# Design review: a nanobody against a YjgF-like protein

An arginine stands out among the loops that form this site on a YjgF-like protein, offering a binder a positive charge, a long side chain to lie against and a hydrogen-bond partner.

Target sequence: MSSKIVVYTRKAPAPLPVYSQAITANGVVYCSGSIALDPQTDNLIPGDIKAHAKQCIENLSAVLEGAGSSLEKVVKVNVYLSDMADFEDMNEVYSTYWGSKKPCRTCVAVKTLPLNTDIEIDCIAVL

Starting nanobody (VHH, 120 residues): QVQLQESGGGLVQPGGSLRLSCAASGFSANTYSMSWVRQAPGEGREWVSSIRLVTDDTFYAKSVKGRFTIARDNVKNTLYLLMDSLKSDDTAVYYCAKKEMNYFEQRTSWGQGTQVTVSS

The two are predicted to dock like this:
Amino acid sequence: MSSKIVVYTRKAPAPLPVYSQAITANGVVYCSGSIALDPQTDNLIPGDIKAHAKQCIENLSAVLEGAGSSLEKVVKVNVYLSDMADFEDMNEVYSTYWGSKKPCRTCVAVKTLPLNTDIEIDCIAVL
Amino acid sequence: QVQLQESGGGLVQPGGSLRLSCAASGFSANTYSMSWVRQAPGEGREWVSSIRLVTDDTFYAKSVKGRFTIARDNVKNTLYLLMDSLKSDDTAVYYCAKKEMNYFEQRTSWGQGTQVTVSS
């Protein structure tokens, strides 16, 4: 990694002290996983998987804008669910964010997510 | 041990001002923000304002934006809430909180609270 730039924006949830919201290197933006935190309070928002999926993607959008990128420039998305039963409801929201040139995606269920929440999303974008 | 101690509350007339203080200790590498939260009689707790410890970015609830200012003094480890243009709706117990987070849990430490009463 010849050049590595730390991304920070107040418009997205605070990172924990041990990681960054995103890193840019070699024309690529690497975003940390986002859970459905309210950027102002850093608390999980209330609601169901659809509300949480929306908040995750909007948090990533804020980080990408802070890096000089955007959702349209995302090339890879990872979706982590606490239960695969949420897949269809998550997709209902997810599909509103990408129309053409959709990023490639991995979606899996995991045993435990941070704060015992139901969804976490990360992504990689080009600048 | 006591890690958060609020002070500066009291009785004030509408339109008045108060400064709340919170003496704080017990910070760790996982402590990332401090906040003020209030609880009016018979109500749930309402978030008022937050400050991020590394960047000093500040955030305000819509109900207080433009009237309240959160600030901290890193030398004294003190969090402040400067309250101007107080209204009767601001009557509440005001709590100082600090937030720590790891991947398994988010932990909030609370002070004992200080009463603010706005009455004519």
């Amino acid at each position: 990694m010849s050049s590595k730039i730390v991304v920070y924006t107040r418009k997205a949830p605070a990172p924990l002290p041990v990681y960054s919201q995103a890193i840019t290197a070699n024309g690529v933006v690497y975003c940390s996983g986002s859970i459905a935190l309210d950027p102002q309070t850093d608390n999980l928002i209330p609601g169901d998987i659809k509300a949480h999926a929306k908040q995750c993607i909007e948090n990533l959008s804020a980080v990408l804008e802070g890096a000089g990128s955007s959702l349209e420039k995302v090339v890879k998305v990872n979706v982590y669910l606490s239960d695969m039963a949420d897949f269809e409801d998550m997709n209902e929201v997810y599909s509103t964010y990408w129309g053409s040139k959709k990023p490639c995606r991995t979606c899996v269920a995991v045993k435990t997510l941070p704060l015992n929440t139901d969804i976490e999303i990360d992504c990689i974008a080009v600048l | 041990q006591v890690q958060l101690q609020e002070s500066g509350g009291g009785l004030v007339q509408p339109g008045g001002s108060l400064r709340l203080s919170c003496a704080a200790s017990g910070f760790s590498a996982n402590t990332y923000s401090m906040s003020w939260v209030r609880q009016a009689p018979g109500e749930g707790r309402e978030w008022v304002s937050s400050i991020r410890l590394v960047t000093d970015d500040t955030f305000y609830a819509k109900s207080v934006k433009g009237r309240f200012t959160i600030a901290r003094d890193n030398v004294k480890n003190t969090l402040y809430l400067l309250m101007d243009s107080l209204k009767s709706d601001d009557t509440a117990v005001y709590y100082c909180a600090k937030k720590e987070m790891n991947y398994f849990e988010q932990r909030t430490s609370w002070g004992q609270g200080t009463q603010v009463t706005v009455s004519s």

All structures here, and all judgments of whether binding rises, falls or holds, are computed rather than measured. Numbering runs sequentially along each chain, not by an antibody scheme, and residues belong to the binder unless marked as the target's.

In the starting design, which is the first running best, CDR2 meets that arginine, target R10, along with target Y8. Framework W47 rests on target Q40 and T41, while CDR3 reaches target L16 and L115.

## 1. Y32R/D57S/E105Y

When Y32R/D57S/E105Y is introduced into the running best, predicted binding declines sharply. Originally, Y32 in CDR1 lies against target L16 and D42, D57 in CDR2 hydrogen-bonds to target Y8 and forms a salt bridge with target R10, and E105 in CDR3 grazes target L115. The candidate has no reliable pose. Losing the salt bridge is one plausible cause.

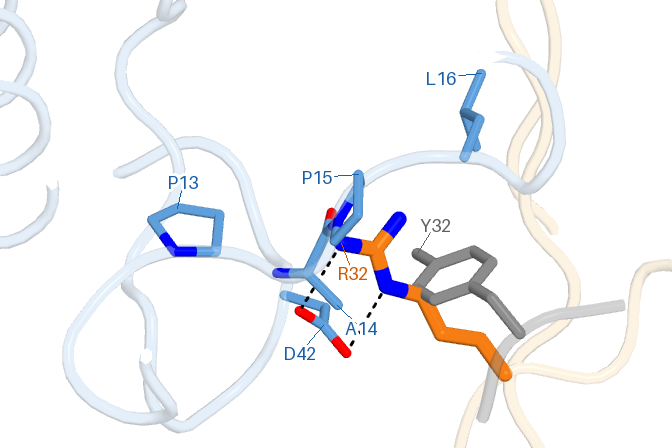
Y32R near target A14, L16 and D42, with the old side chain in gray, the new one in orange and target residues in blue. Throughout, dashed lines are the polar contacts of just the one model drawn; the description keeps to bonds found in a majority of the models.

## 2. R52A/D57W

R52A/D57W, compared with the running best, is predicted to reduce affinity greatly. R52 in CDR2 hydrogen-bonds to target Y8 and the backbone of target A12 and P39, and pairs with target D42. Alanine can do none of this, and tryptophan removes the charge at 57. Either loss could explain why no convincing complex emerges.

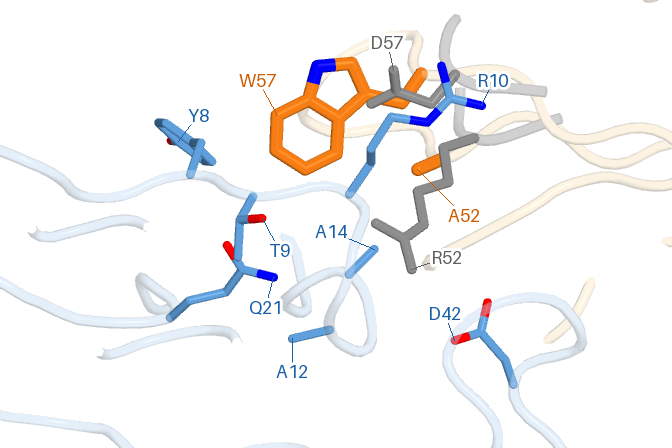
R52A/D57W beside target Y8, R10, A12 and D42.

## 3. V54R/N102T/Q106K

The predicted consequence of V54R/N102T/Q106K is stronger binding. In CDR2, R54 reaches target P17, where valine has no lasting contact. In CDR3, T102 brushes target L16 instead of L115, and K106 trades glutamine's contacts with target D42 and L115 for a hydrogen bond to target N43. M101 also leaves target L115. Arginine's long chain against the proline ring may supply the gain, though it is not tested alone. All three mutations enter the running best.

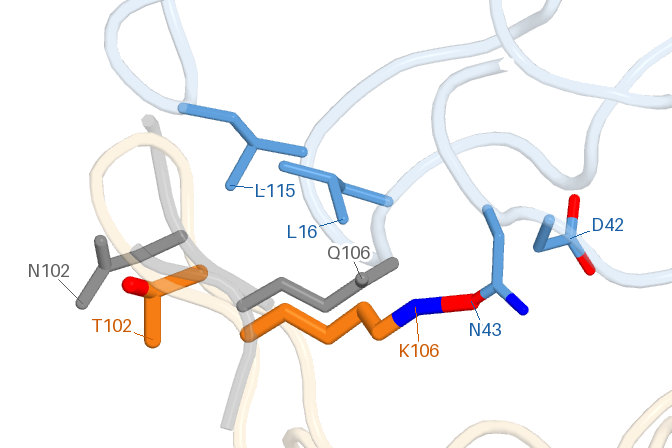
N102T/Q106K with target L16, D42, N43 and L115.

## 4. S28T/R54V

For S28T/R54V, the computed verdict is a much weaker binder. Position 28 in CDR1 has no stable contact either way. Valine at 54 gives up target P17, although K106 gains a hydrogen bond to the backbone of target D42. This suggests that R54 matters.

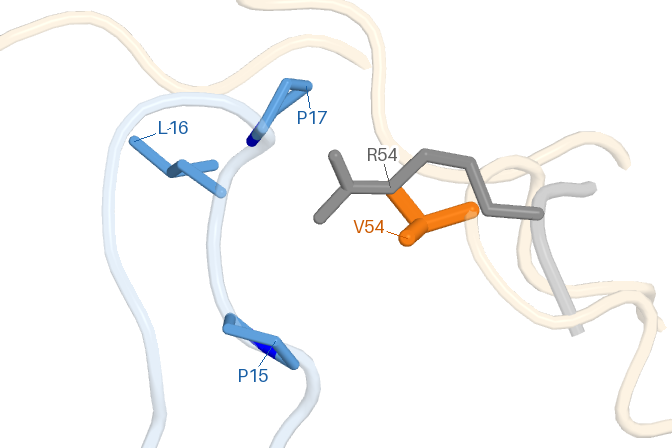
R54V near target P15, L16 and P17.

## 5. R54V/K99L

With R54V/K99L in the running best, modelled binding declines. Target P17 is lost again, and in CDR3, leucine replaces K99's hydrogen bond to the backbone of target T41 with faint contact at target T41 and D42. The drop is smaller than in candidate 4, hinting that position 99 tolerates a hydrophobic residue.

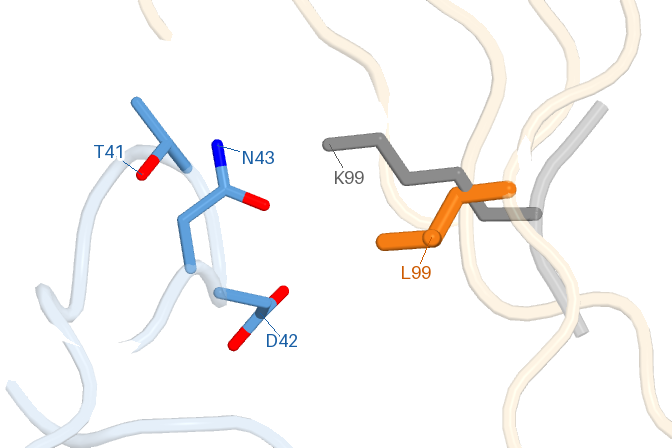
K99L beside target T41, D42 and N43.

## 6. N30R/D57L

N30R/D57L is predicted to cut affinity severely. N30 in CDR1 only skims target P17, whereas D57 engages target Y8 and R10. The candidate cannot be placed with confidence, perhaps because leucine, though similar to aspartate in shape, offers neither charge nor side-chain hydrogen bonds.

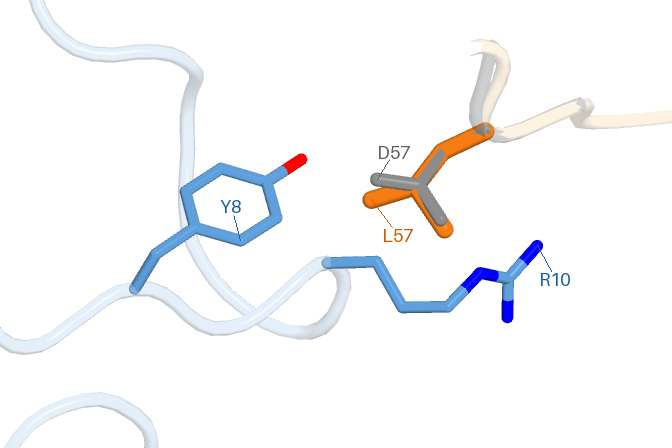
D57L, laid onto the earlier design's pose, with target Y8 and R10.

## 7. R52K/R54G/Y103L

The expected consequence of R52K/R54G/Y103L is far weaker binding. No dependable pose remains. Lysine keeps the charge at 52 but lacks arginine's flat, branched array of hydrogen-bond donors. Glycine also removes the side chain touching target P17, and CDR3 loses the ring lying on target L16, so the blame cannot be divided.

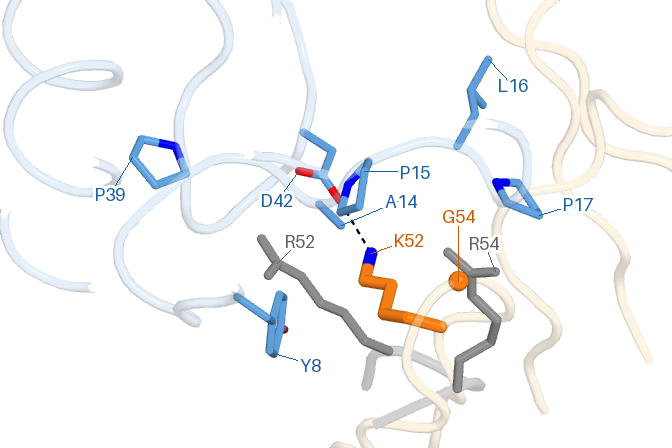
R52K/R54G among target Y8, A14, P17, P39 and D42.

## 8. A29Y/F59Q/K106R

The verdict on A29Y/F59Q/K106R is a large predicted loss. In the running best, A29 in CDR1 grazes target P17, F59 in CDR2 lies against target R10 and Q40, and K106 bonds to target N43. The candidate's pose is uncertain. Glutamine may be a poor substitute for a flat ring supporting two long side chains, though the other mutations could contribute.

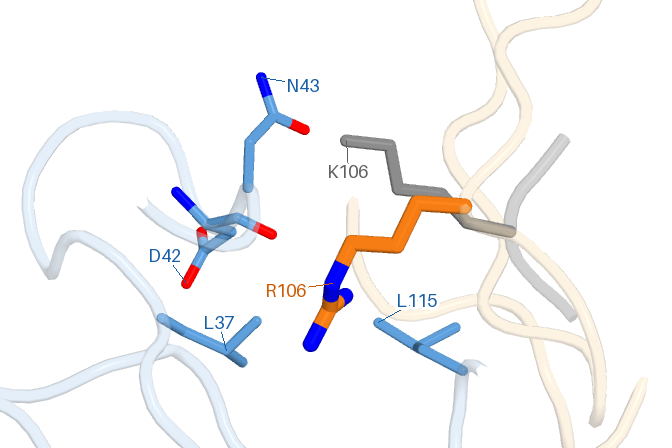
K106R near target L37, D42, N43 and L115.

## 9. R54A/D57K/T58K

When R54A/D57K/T58K is introduced, computed binding falls steeply. The original residues contact target P17, Y8 and R10, with T58 bonding to that arginine through its own backbone. No trustworthy pose replaces this arrangement. Two lysines close to target R10 probably turn attraction into repulsion.

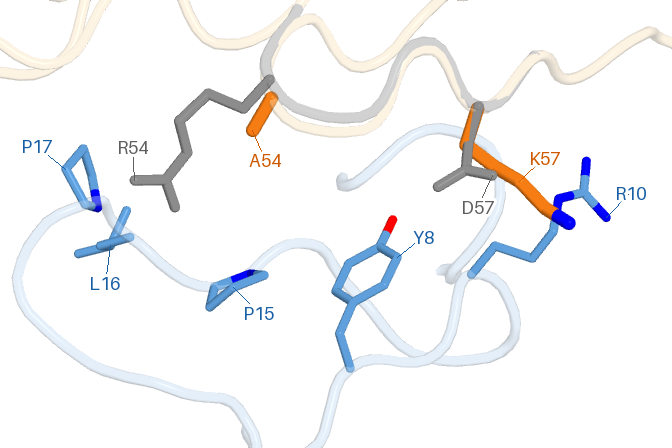
R54A/D57K, laid onto the earlier design's pose, with target Y8, R10 and P17.

## 10. M101I/K106Q

M101I/K106Q is predicted to leave affinity about the same. Isoleucine covers target L16 as methionine does. Q106 exchanges the bond to target N43 for one to the backbone of target D42 and contact with target L115. Y32 and K99 gain bonds to the backbone of target A14 and D42, respectively. The changes appear to balance, and neither mutation is carried forward.

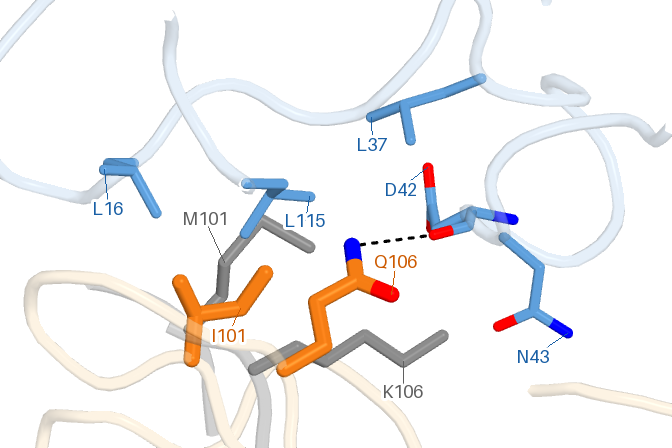
M101I/K106Q with target L16, D42, N43 and L115.

## 11. Y32R/R52K

The modelled consequence of Y32R/R52K is greatly weakened binding. Y32's ring against target D42 and R52's hydrogen-bonding head are both replaced, and no clear pose is found. Positive charge near target D42 is apparently not enough.

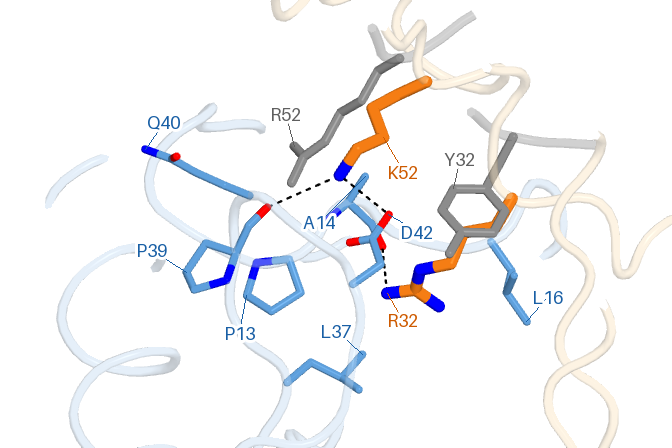
Y32R/R52K near target A14, L16, P39 and D42.

## 12. R52Y/R54W

R52Y/R54W is judged a far poorer binder in the prediction. It has no reliable placement. Bulky aromatics presumably cannot reproduce R52's bonds across two target loops, and whether tryptophan could suit target P17 remains unresolved.

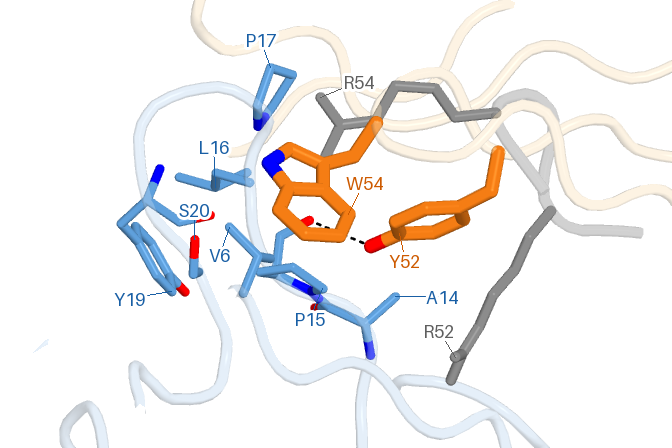
R52Y/R54W with target A14, P15, P17 and Y19.

## 13. R54L/M101I/F104L

Once R54L/M101I/F104L is introduced, predicted binding drops sharply. L54 leaves target P17 and only brushes target P15. In CDR3, I101 adds target L115 to its contacts, L104 stays marginal near that leucine, and K106 gains a bond to the backbone of target D42. Since M101I is tolerated in candidate 10, suspicion falls on the loss of R54, with F104L not excluded.

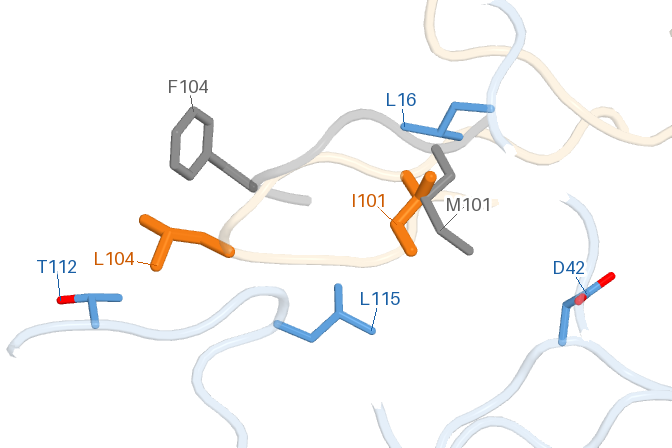
M101I/F104L beside target L16, T112 and L115.

## 14. R54I/M101R

R54I/M101R is expected to reduce affinity. I54 makes no persistent contact, while R101 keeps target L16 and adds target L115. That extra packing seemingly fails to repay the loss of target P17.

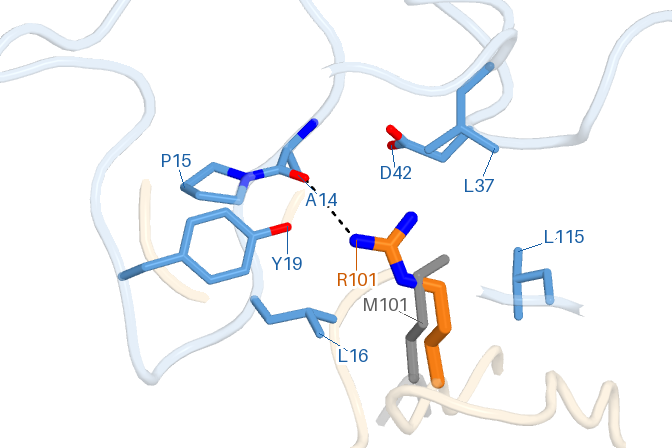
M101R among target L16, Y19, D42 and L115.

## 15. K99I/F104Y

The computed consequence of K99I/F104Y is stronger binding. I99 gives up the bond to the backbone of target T41 and only lightly touches target T41 and D42. Y104, like phenylalanine, grazes target L115. These contacts do not explain the gain, but Y32 now hydrogen-bonds to the backbone of target A14, and S33 to target D42, suggesting that CDR1 seats better. Both mutations join the running best.

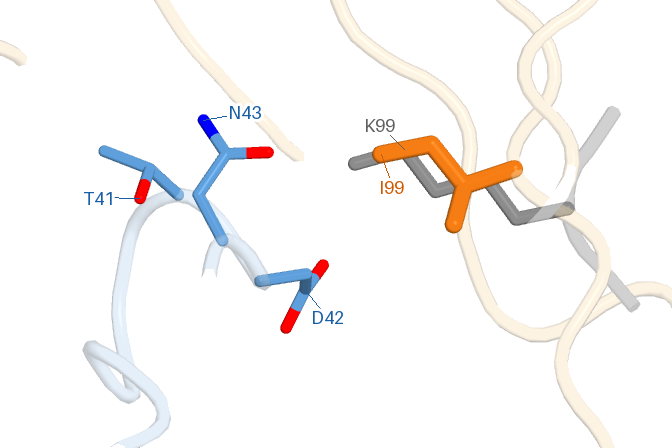
K99I beside target T41, D42 and N43.

## 16. R54V/M101I/T108V

For R54V/M101I/T108V, the predicted verdict is a heavily impaired binder. No confident complex forms. T108 in CDR3 has no regular contact to lose, and I101 retains target L16 in earlier candidates, so taking R54 off target P17 is the likeliest cause.

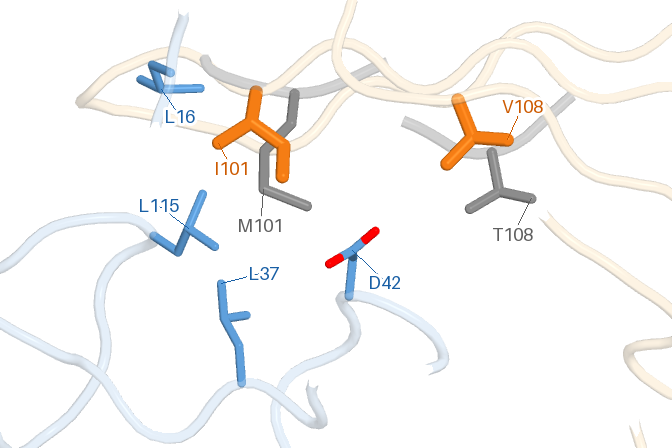
M101I/T108V with target L16, L37, D42 and L115.

## 17. S33R/D57S/T58S

When S33R/D57S/T58S is introduced, modelled binding declines drastically. The replaced residues bond to target D42, Y8 and R10, and the candidate has no credible pose. Arginine may crowd the space that serine fills at 33, while S57 cannot form the salt bridge.

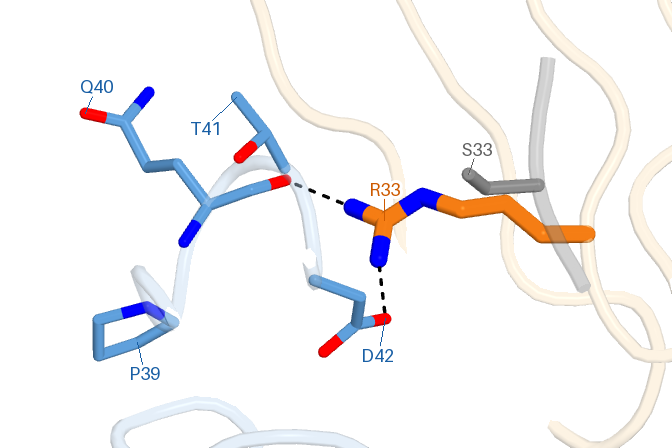
S33R near target P39, Q40, T41 and D42.

## The overall best design

Candidate 15 carries V54R/K99I/N102T/F104Y/Q106K relative to the start. It is predicted to bind far better than the starting design, and its interface is modelled with confidence.

Final sequence: QVQLQESGGGLVQPGGSLRLSCAASGFSANTYSMSWVRQAPGEGREWVSSIRLRTDDTFYAKSVKGRFTIARDNVKNTLYLLMDSLKSDDTAVYYCAKIEMTYYEKRTSWGQGTQVTVSS

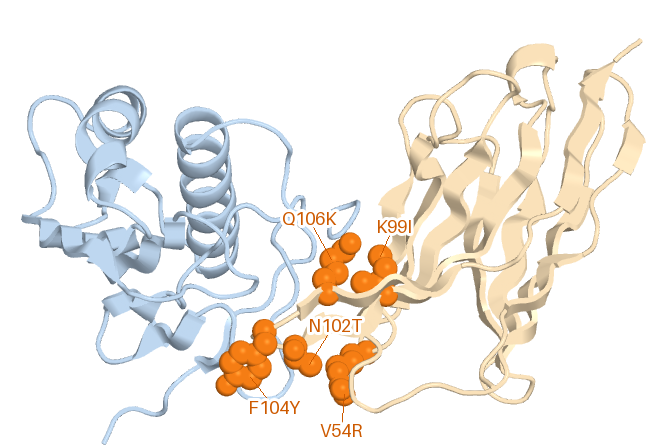
The final complex, with the target in pale blue, the binder in pale orange and side chains that differ from the start as orange spheres.

## What this target wants

The predictions favor an interface built on CDR2: arginine at 52 to hydrogen-bond with target Y8 and the loop backbones, aspartate at 57 to pair with target R10, and arginine at 54 to reach target P17. Every candidate replacing one of these fares worse, although none changes it alone. An aromatic at 59 appears to support target R10 and Q40.

Around that core, the models favor tyrosine at 32 and a small polar serine at 33 beside target D42, with hydrophobic surface at 101 and 103 against target L16. Methionine or isoleucine seems acceptable at 101, as does lysine or glutamine at 106. I99 and Y104 are favored as a pair.

The predictions argue against neutral or positive residues at 57, against shorter aliphatic residues at 54, and against treating lysine as a substitute for arginine at 52.